# Designing a minibinder for a zinc ribbon domain-containing protein

A tyrosine on a strand, with lysines and an arginine nearby, is the landmark of the site on our target, a zinc ribbon domain-containing protein. Every structure and binding outcome here is computed, not measured.

Target sequence: MTEGTRFKVYCSQCREKVELPAPEFRLALGASRERTFYSFTCPACGASVRKIAGEKIVAALTAAGVHTMRLLPVDG

Starting binder, 90 residues: SFKRKALDILDDLIELLDSPRARREARALKRELKRNPPSKRFFRKVARHLRKWRRRGEDVLDYIEMFRDALEEAGKPEELAAFEAELANN

Computed backbone of the complex, before any changes:
């Protein structure tokens, strides 16, 4: 069950642009923008890459049904 | 070449940006780069736009990294420093 939607992202480990379909991402939703991030495994080098997620990529990944984890405040 | 790589990054940005105004601004940056050698002033301008677009909710963080890496790979420390200093402004 694949939507054709692909996302262009940048692997900071190998410094290459990659395109991945939505199922290749994981999304962690935090209390703030700085605590919301997505991750993927780079198909070129195999590294696990994590990046702060802006609102638009959060909305797009969520709409595509990406595995999503809601982060709780550490203090709480 | 470095200029071609910077143009490719701008092409990807134009495709990414949702705001018609932001797209027009990115196209203007592309036109400026096509007509002129890249310079410290140009990359300050690029950084200024990236900062503004990010504040407006555009997901531009990957493109900031791409410009950083391109400037490092091209051996352009003065342009990189100008780019970074402008990004750090609020």
């Amino acid at each position: 069950m694949t939507e054709g939607t692909r996302f262009k992202v940048y692997c900071s480990q190998c410094r290459e642009k990659v395109e991945l379909p939505a199922p290749e991402f994981r999304l962690a939703l935090g209390a703030s923008r700085e605590r919301t991030f997505y991750s993927f495994t780079c198909p070129a080098c195999g590294a696990s890459v994590r990046k702060i997620a802006g609102e638009k990529i959060v909305a797009a990944l969520t709409a595509a049904g990406v595995h999503t984890m809601r982060l709780l405040p550490v203090d709480g | 070449s470095f200029k071609r790589k910077a143009l490719d990054i701008l092409d990807d940005l134009i495709e990414l940006l949702d705001s018609p105004r932001a797209r027009r601004e990115a196209r203007a940056l592309k036109r400026e780069l096509k007509r002129n050698p890249p310079s410290k002033r140009f990359f300050r301008k690029v950084a200024r736009h990236l900062r503004k677009w990010r504040r407006r909710g555009e997901d531009v963080l990957d493109y900031i990294e791409m410009f950083r890496d391109a400037l490092e790979e091209a051996g352009k420390p003065e342009e990189l420093a100008a780019f970074e200093a402008e990004l750090a402004n609020n």

All mutations are in the binder. Each round tests them on the incumbent, the best design so far.

## Round 1

Problem: Binder loop residue Asp59 touches target Gly54 and Ile57, hydrogen-bonding to the Gly54 backbone. What does p.Asp59Glu do?

Solution: Computed binding goes up sharply, and Glu59 joins the incumbent. It adds hydrogen bonds to the backbone of target Glu55, Lys56 and Ile57. These start a helix, where free amide groups welcome a carboxylate, and the longer side chain probably reaches them better in this setting.

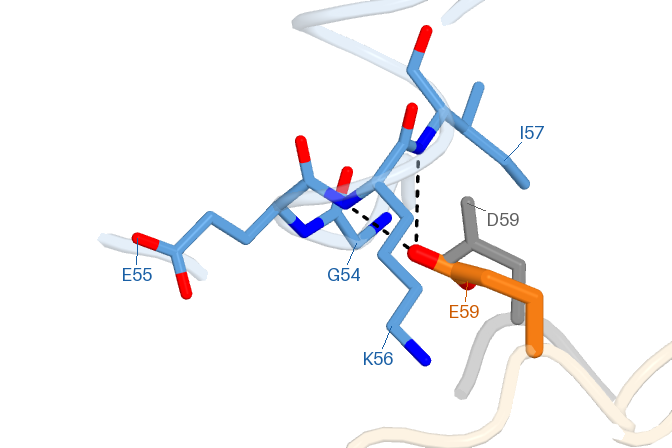
Close-up of p.Asp59Glu beside target residues Gly54 to Ile57, with the old side chain gray, the new one orange and the target blue. Here and below, any dashes link polar atoms that lie close in one sampled model; a bond that most other predictions lack is treated as absent in the text.

## Round 2

Problem: Glu65, in binder helix 4, lies against target Tyr10 and forms a salt bridge with Lys51. How does p.Glu65Trp fare?

Solution: It comes out far behind in the prediction, with no reliable placement of the binder. Lost charge and added bulk are both plausible causes.

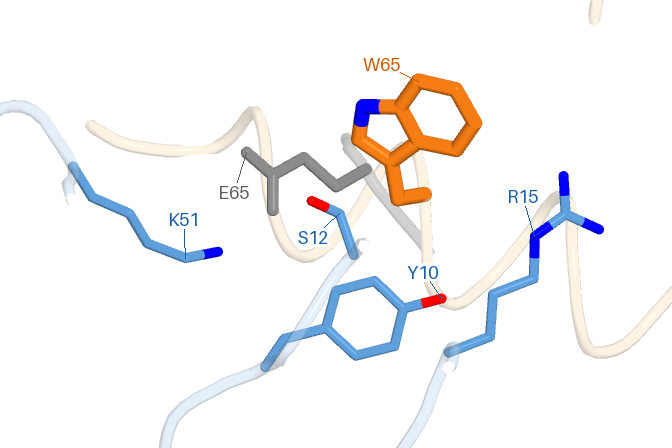
The p.Glu65Trp mutation near target Tyr10, Ser12, Arg15 and Lys51.

## Round 3

Problem: Leu16, in binder helix 1, has no lasting contact with the target. Does p.Leu16Glu matter?

Solution: The modelled interface improves, and Glu16 is kept. It makes no lasting contact either, so contacts do not explain the gain. General attraction to this positively charged site may contribute.

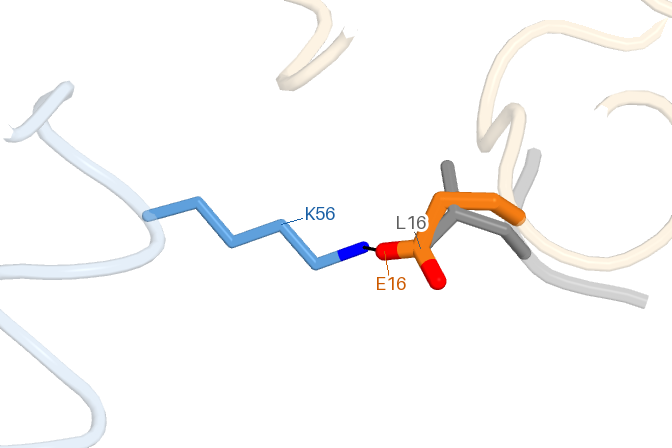
The p.Leu16Glu mutation with target Lys56.

## Round 4

Problem: Binder Arg56, in helix 3, has no persistent partner, Glu59 binds the target backbone from Gly54 to Ile57, and Leu61, in helix 4, touches target Lys51. What follows from p.Arg56Ser + p.Glu59Asp + p.Leu61Gln?

Solution: The calculation strongly favors this set, and all three enter the incumbent. Ser56 grazes target Arg33 and Glu55, Asp59 bonds to the backbone of Gly54, Lys56 and Ile57, and Gln61 still touches Lys51. Binder Glu16 now engages target Lys56, Arg54 meets target Ile52, and the Arg55 backbone bonds to target Arg33. The binder may be seated better, but no single mutation can take the credit.

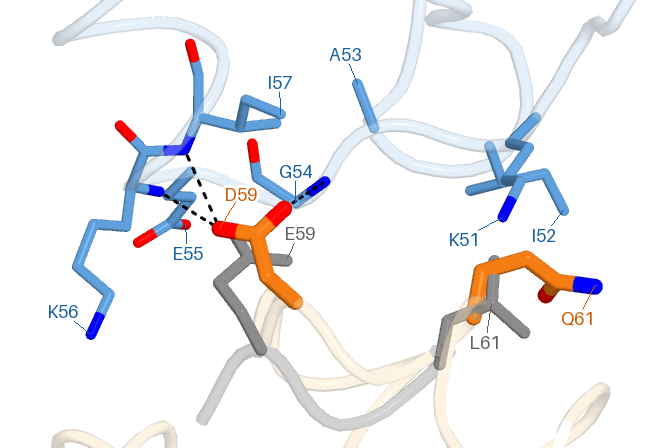
The p.Glu59Asp and p.Leu61Gln mutations along target residues Lys51 to Ile57.

## Round 5

Problem: Binder Glu16 pairs with target Lys56, the Arg55 backbone bonds to target Arg33, and Glu65 contacts target Tyr10 and Lys51. What about p.Glu16Ile + p.Arg55Gln + p.Glu65Leu?

Solution: Computed binding drops steeply, and no dependable complex emerges. Removing two acids that face lysines is a likely cause, though the effects are entangled.

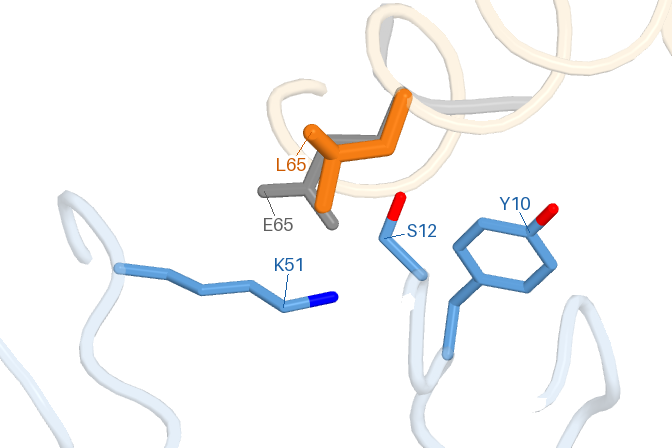
The p.Glu65Leu mutation near target Tyr10, Ser12 and Lys51, with the variant laid onto the incumbent's pose.

## Round 6

Problem: Binder Glu65 rests against target Tyr10 and pairs with Lys51. What does p.Glu65Leu do alone?

Solution: It is predicted to bind much worse. Leu65 touches both residues but cannot form the salt bridge, and binder Arg54 leaves target Ile52. Together with the tryptophan result, this suggests that hydrophobic contact cannot replace the charge.

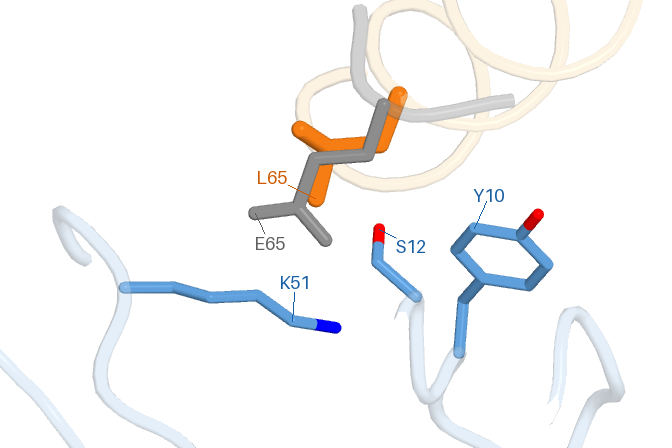
The p.Glu65Leu mutation beside target Tyr10, Ser12 and Lys51.

## Round 7

Problem: Arg54, in binder helix 3, leans on target Ile52. What is the effect of p.Arg54Lys?

Solution: The variant comes out behind in the prediction. Lys54 still touches Ile52, while binder Asp18 loses its contact and salt bridge with target Lys56. Since charge is conserved, arginine's length or flat tip may help position the binder.

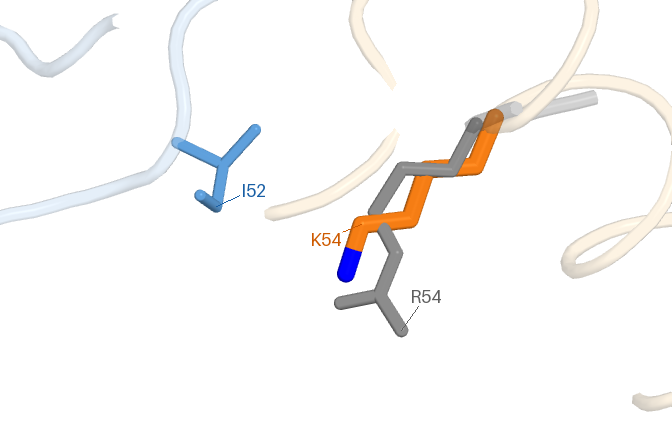
The p.Arg54Lys mutation beside target Ile52.

## Round 8

Problem: With binder Arg54 against target Ile52, how does p.Arg54Ile compare?

Solution: The modelled interface deteriorates badly. Ile54 makes no sustained contact, probably because it is too short. Binder Tyr63 gains a hydrogen bond to target Lys17, but the backbone bonds from binder Arg55 to target Arg33 and binder Gly57 to target Glu55 disappear.

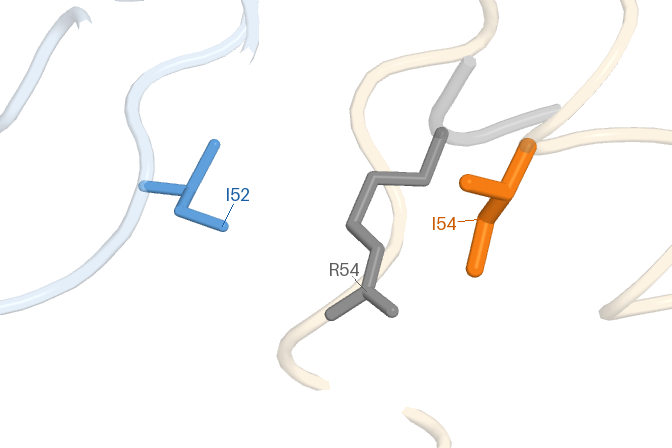
The p.Arg54Ile mutation with target Ile52.

## Round 9

Problem: Binder Glu16 and Arg55 engage target Lys56 and Arg33, respectively. Asp62, in helix 4, hydrogen-bonds to target Tyr38 and the Tyr10 backbone and pairs with Lys51. What comes of p.Glu16Met + p.Arg55Asn + p.Asp62Phe?

Solution: The calculation heavily disfavors the set and leaves the binder's position uncertain. Phenylalanine cannot supply Asp62's polar bonds, although the other mutations may share the blame.

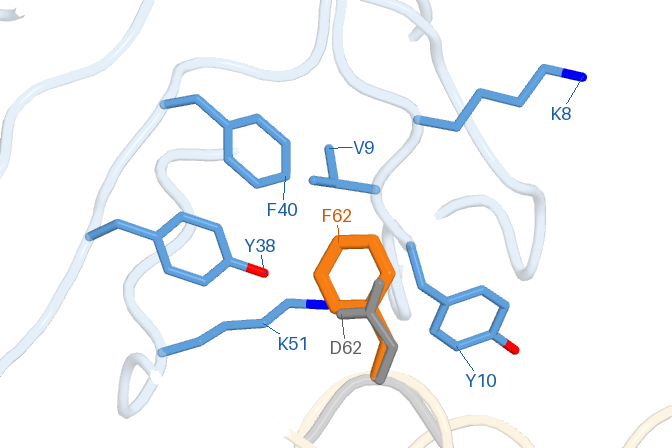
The p.Asp62Phe mutation near target Tyr10, Tyr38 and Lys51, with the variant laid onto the incumbent's pose.

## Round 10

Problem: Binder Ser56 only brushes target Arg33 and Glu55. What does p.Ser56Ala change?

Solution: Computed binding holds about level, and the incumbent stays. Ala56 brushes the same residues, so the hydroxyl seems dispensable. Binder Asp18 loses its salt bridge to target Lys56 at no evident cost.

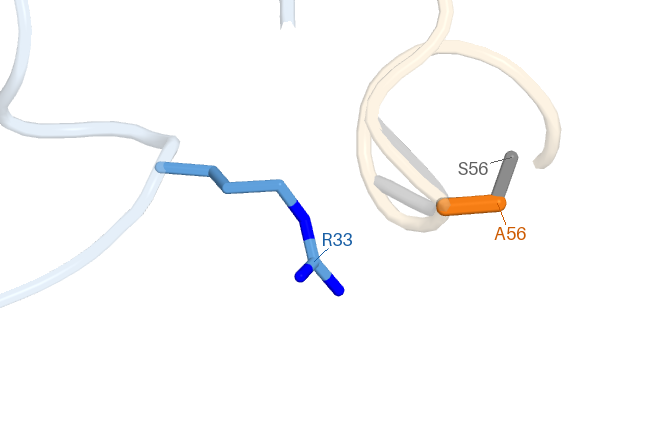
The p.Ser56Ala mutation near target Arg33.

## Round 11

Problem: Met66, in binder helix 4, nestles against target Tyr10 and Lys17. How does p.Met66Phe perform?

Solution: Predicted binding is far worse, without a trustworthy docked structure. A rigid ring may not fit where flexible methionine does.

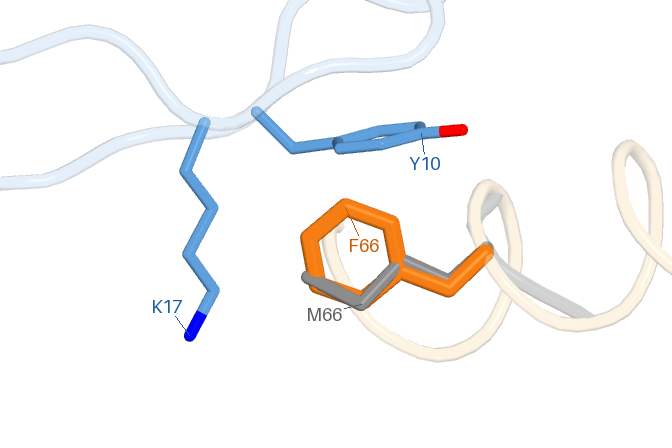
The p.Met66Phe mutation near target Tyr10 and Lys17, with the variant laid onto the incumbent's pose.

## Round 12

Problem: Arg55, in binder helix 3, bonds to target Arg33 through its own backbone. What happens with p.Arg55Lys?

Solution: The prediction is essentially unchanged, so Arg55 remains. Lys55 only skims target Arg33 and Glu34, suggesting that the hydrogen bond contributes little.

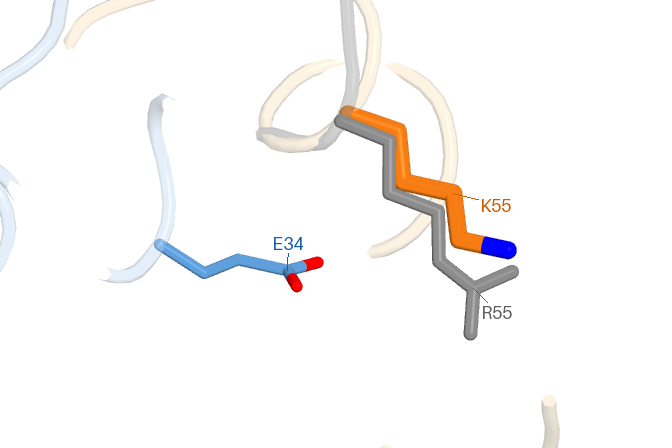
The p.Arg55Lys mutation near target Glu34.

## Round 13

Problem: Binder Asp62 links target Tyr10, Tyr38 and Lys51. What does p.Asp62Trp do?

Solution: Computed binding goes down sharply, and the pose becomes unreliable. This polar spot probably needs a small hydrogen-bond acceptor, which also fits the result with Phe62.

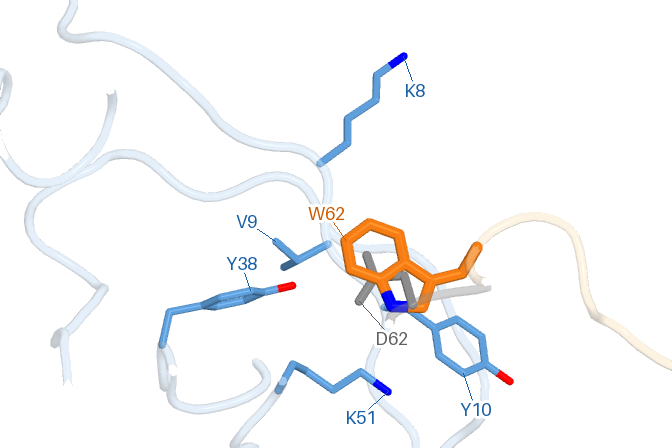
The p.Asp62Trp mutation among target Lys8, Val9, Tyr10, Tyr38 and Lys51.

## Round 14

Problem: Binder Arg55 bonds to target Arg33, and Asp59 caps the target helix. Asp69, in helix 4, hydrogen-bonds to target Tyr10 and Ser12 and pairs with Arg15. What results from p.Arg55Lys + p.Asp59Phe + p.Asp69Lys?

Solution: The set falls far behind in the prediction, with no settled binding mode. Lys55 alone is neutral, so suspicion falls on the lost helix cap, the positive charge facing Arg15, or both.

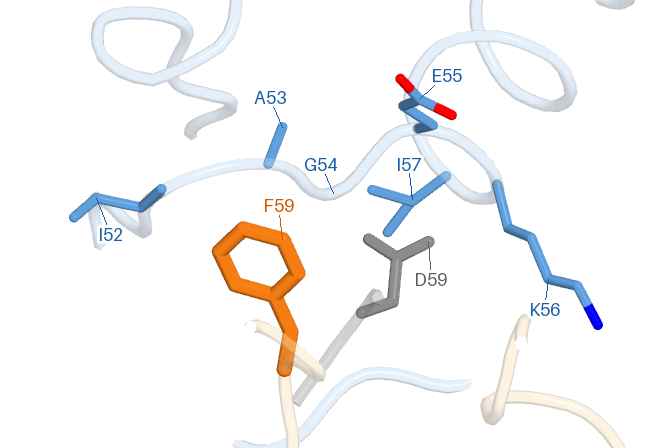
The p.Asp59Phe mutation beside target residues Ile52 to Ile57.

## Round 15

Problem: Binder Asp69 engages target Tyr10, Ser12 and Arg15. How does p.Asp69Gln fare?

Solution: The modelled interface deteriorates markedly. Gln69 merely rests against Arg15, without the salt bridge or hydrogen bonds. A longer, neutral amide apparently cannot replace the short acid.

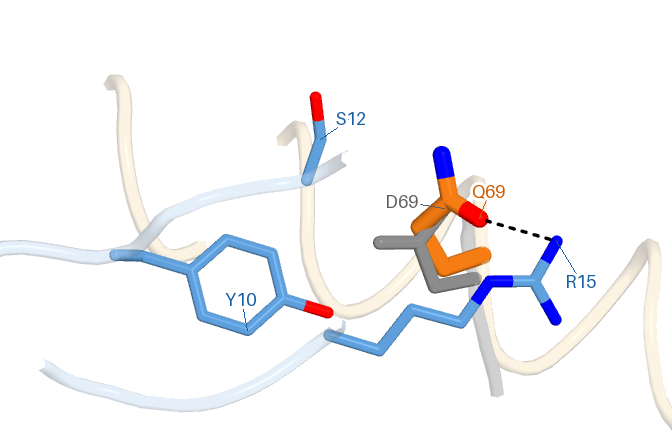
The p.Asp69Gln mutation with target Tyr10, Ser12 and Arg15.

## Round 16

Problem: Binder Glu16 and loop residue Asp18 both pair with target Lys56, and Asp69 with target Arg15. What about p.Glu16Lys + p.Asp18Ile + p.Asp69Asn?

Solution: The variant is strongly disfavored by the calculation. Lys16 disengages, Ile18 only touches Lys56, and Asn69 keeps the Tyr10 hydrogen bond and touches Arg15. The lost salt bridges probably matter, but their shares cannot be separated.

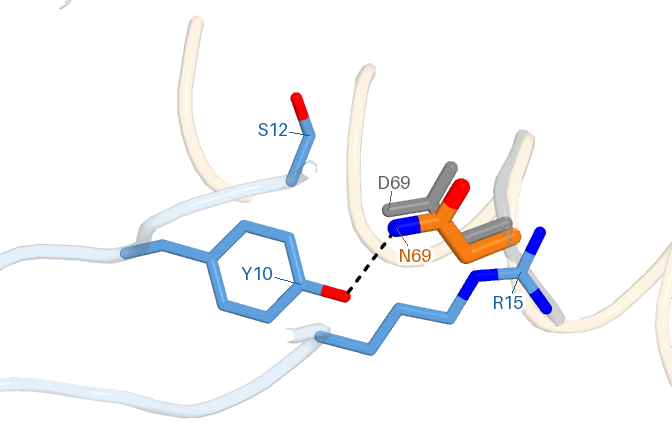
The p.Asp69Asn mutation with target Tyr10, Ser12 and Arg15.

## Round 17

Problem: Binder Gln61 lies against target Lys51. What is the effect of p.Gln61Glu?

Solution: It is predicted to bind much worse. Glu61 forms no salt bridge with Lys51 and just grazes target Ile52. Binder Arg54 trades Ile52 for a bond to target Arg33, while binder Gly57 and Asp59 lose bonds to the backbone of target Glu55 and Lys56, respectively. Another acid beside binder Asp59 and Asp62 may unsettle the loop.

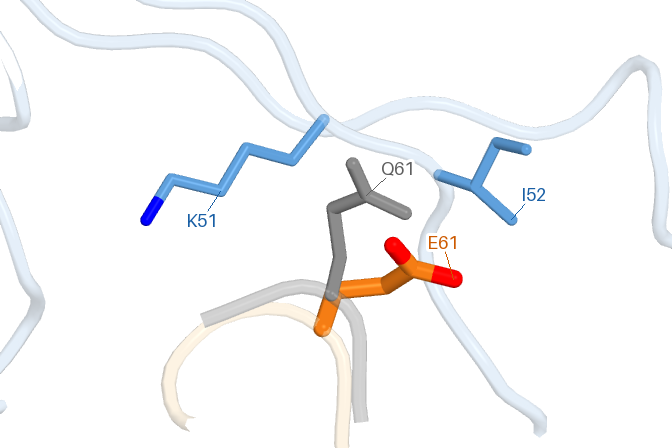
The p.Gln61Glu mutation near target Lys51 and Ile52.

## Round 18

Problem: Binder Ser56 makes glancing contact with target Arg33 and Glu55. Does p.Ser56Gln matter?

Solution: The calculation shows no clear preference, and Ser56 stays. Gln56 makes the same faint contacts, consistent with a tolerant position at the rim.

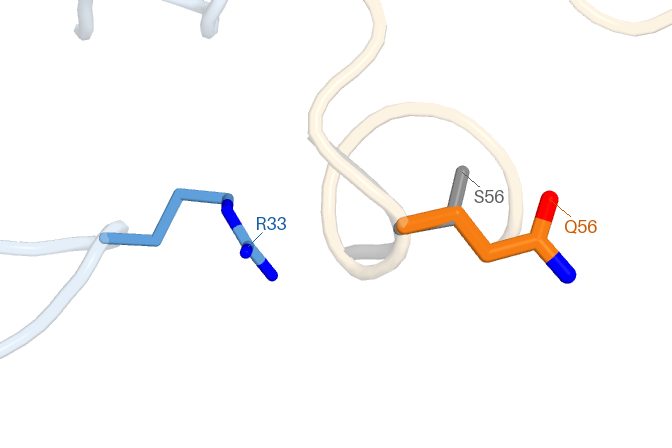
The p.Ser56Gln mutation near target Arg33.

## Round 19

Problem: Binder Asp59 bonds to the backbone of target Gly54, Lys56 and Ile57. What does p.Asp59Arg do?

Solution: Computed binding falls a long way. Arg59 still touches Lys56 and Ile57 but bonds instead to the target Lys8 backbone, and binder Asp62 loses target Tyr38. Arginine donates hydrogen bonds, whereas the helix start likely needs an acceptor.

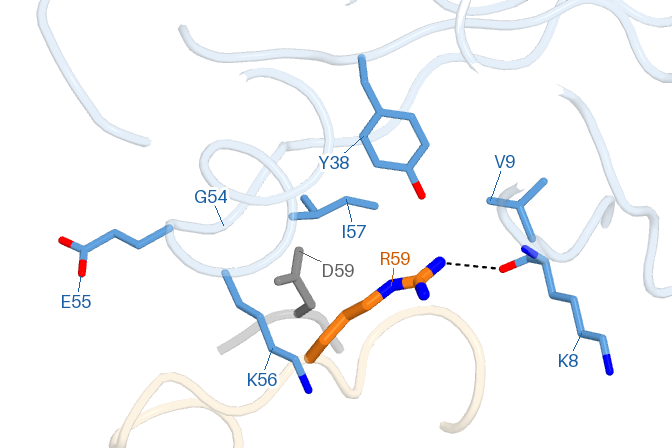
The p.Asp59Arg mutation near target Lys8, Tyr38 and Gly54 to Ile57.

## The final design

The best design is the round 4 incumbent, carrying p.Leu16Glu + p.Arg56Ser + p.Leu61Gln, with Asp59 as at the start. It is predicted to bind far better than the starting binder, through a confidently modelled interface.

Final sequence: SFKRKALDILDDLIEELDSPRARREARALKRELKRNPPSKRFFRKVARHLRKWRRSGEDVQDYIEMFRDALEEAGKPEELAAFEAELANN

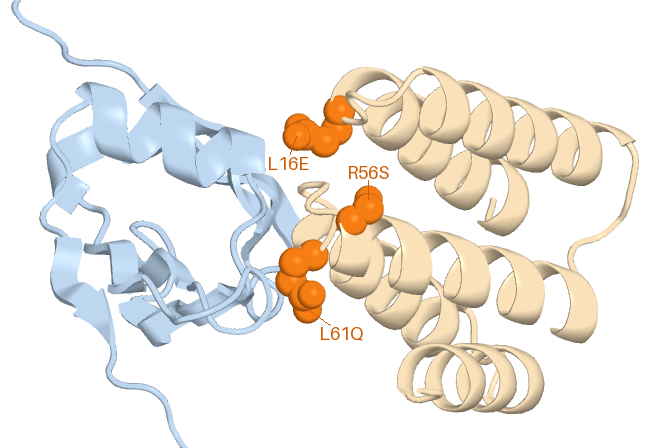
The final complex, with the target pale blue, the binder pale orange and side chains that differ from the start as orange spheres.

## What this target wants

The predictions favor precisely placed acids around target Tyr10. On binder helix 4, Asp62 serves target Tyr10, Tyr38 and Lys51, Glu65 pairs with Lys51, and Asp69 joins Tyr10, Ser12 and Arg15. Flexible Met66 lies against the tyrosine. In the preceding loop, an acid at position 59, aspartate in the final setting, caps the target helix at Glu55 to Ile57.

Around this core, the models prefer binder Arg54 against target Ile52, neutral Gln61 beside target Lys51, and Glu16 near target Lys56. Binder Asp12 and Glu72 pair with target Lys17 and Arg15 but are untested. Binder position 56 tolerates serine, alanine or glutamine, and position 55 arginine or lysine.

The calculations argue against aromatic bulk at binder positions 62, 65 and 66, against neutralizing or reversing the core acids, and against an acid at 61. Negative charge appears most useful where its geometry matches a partner on the target.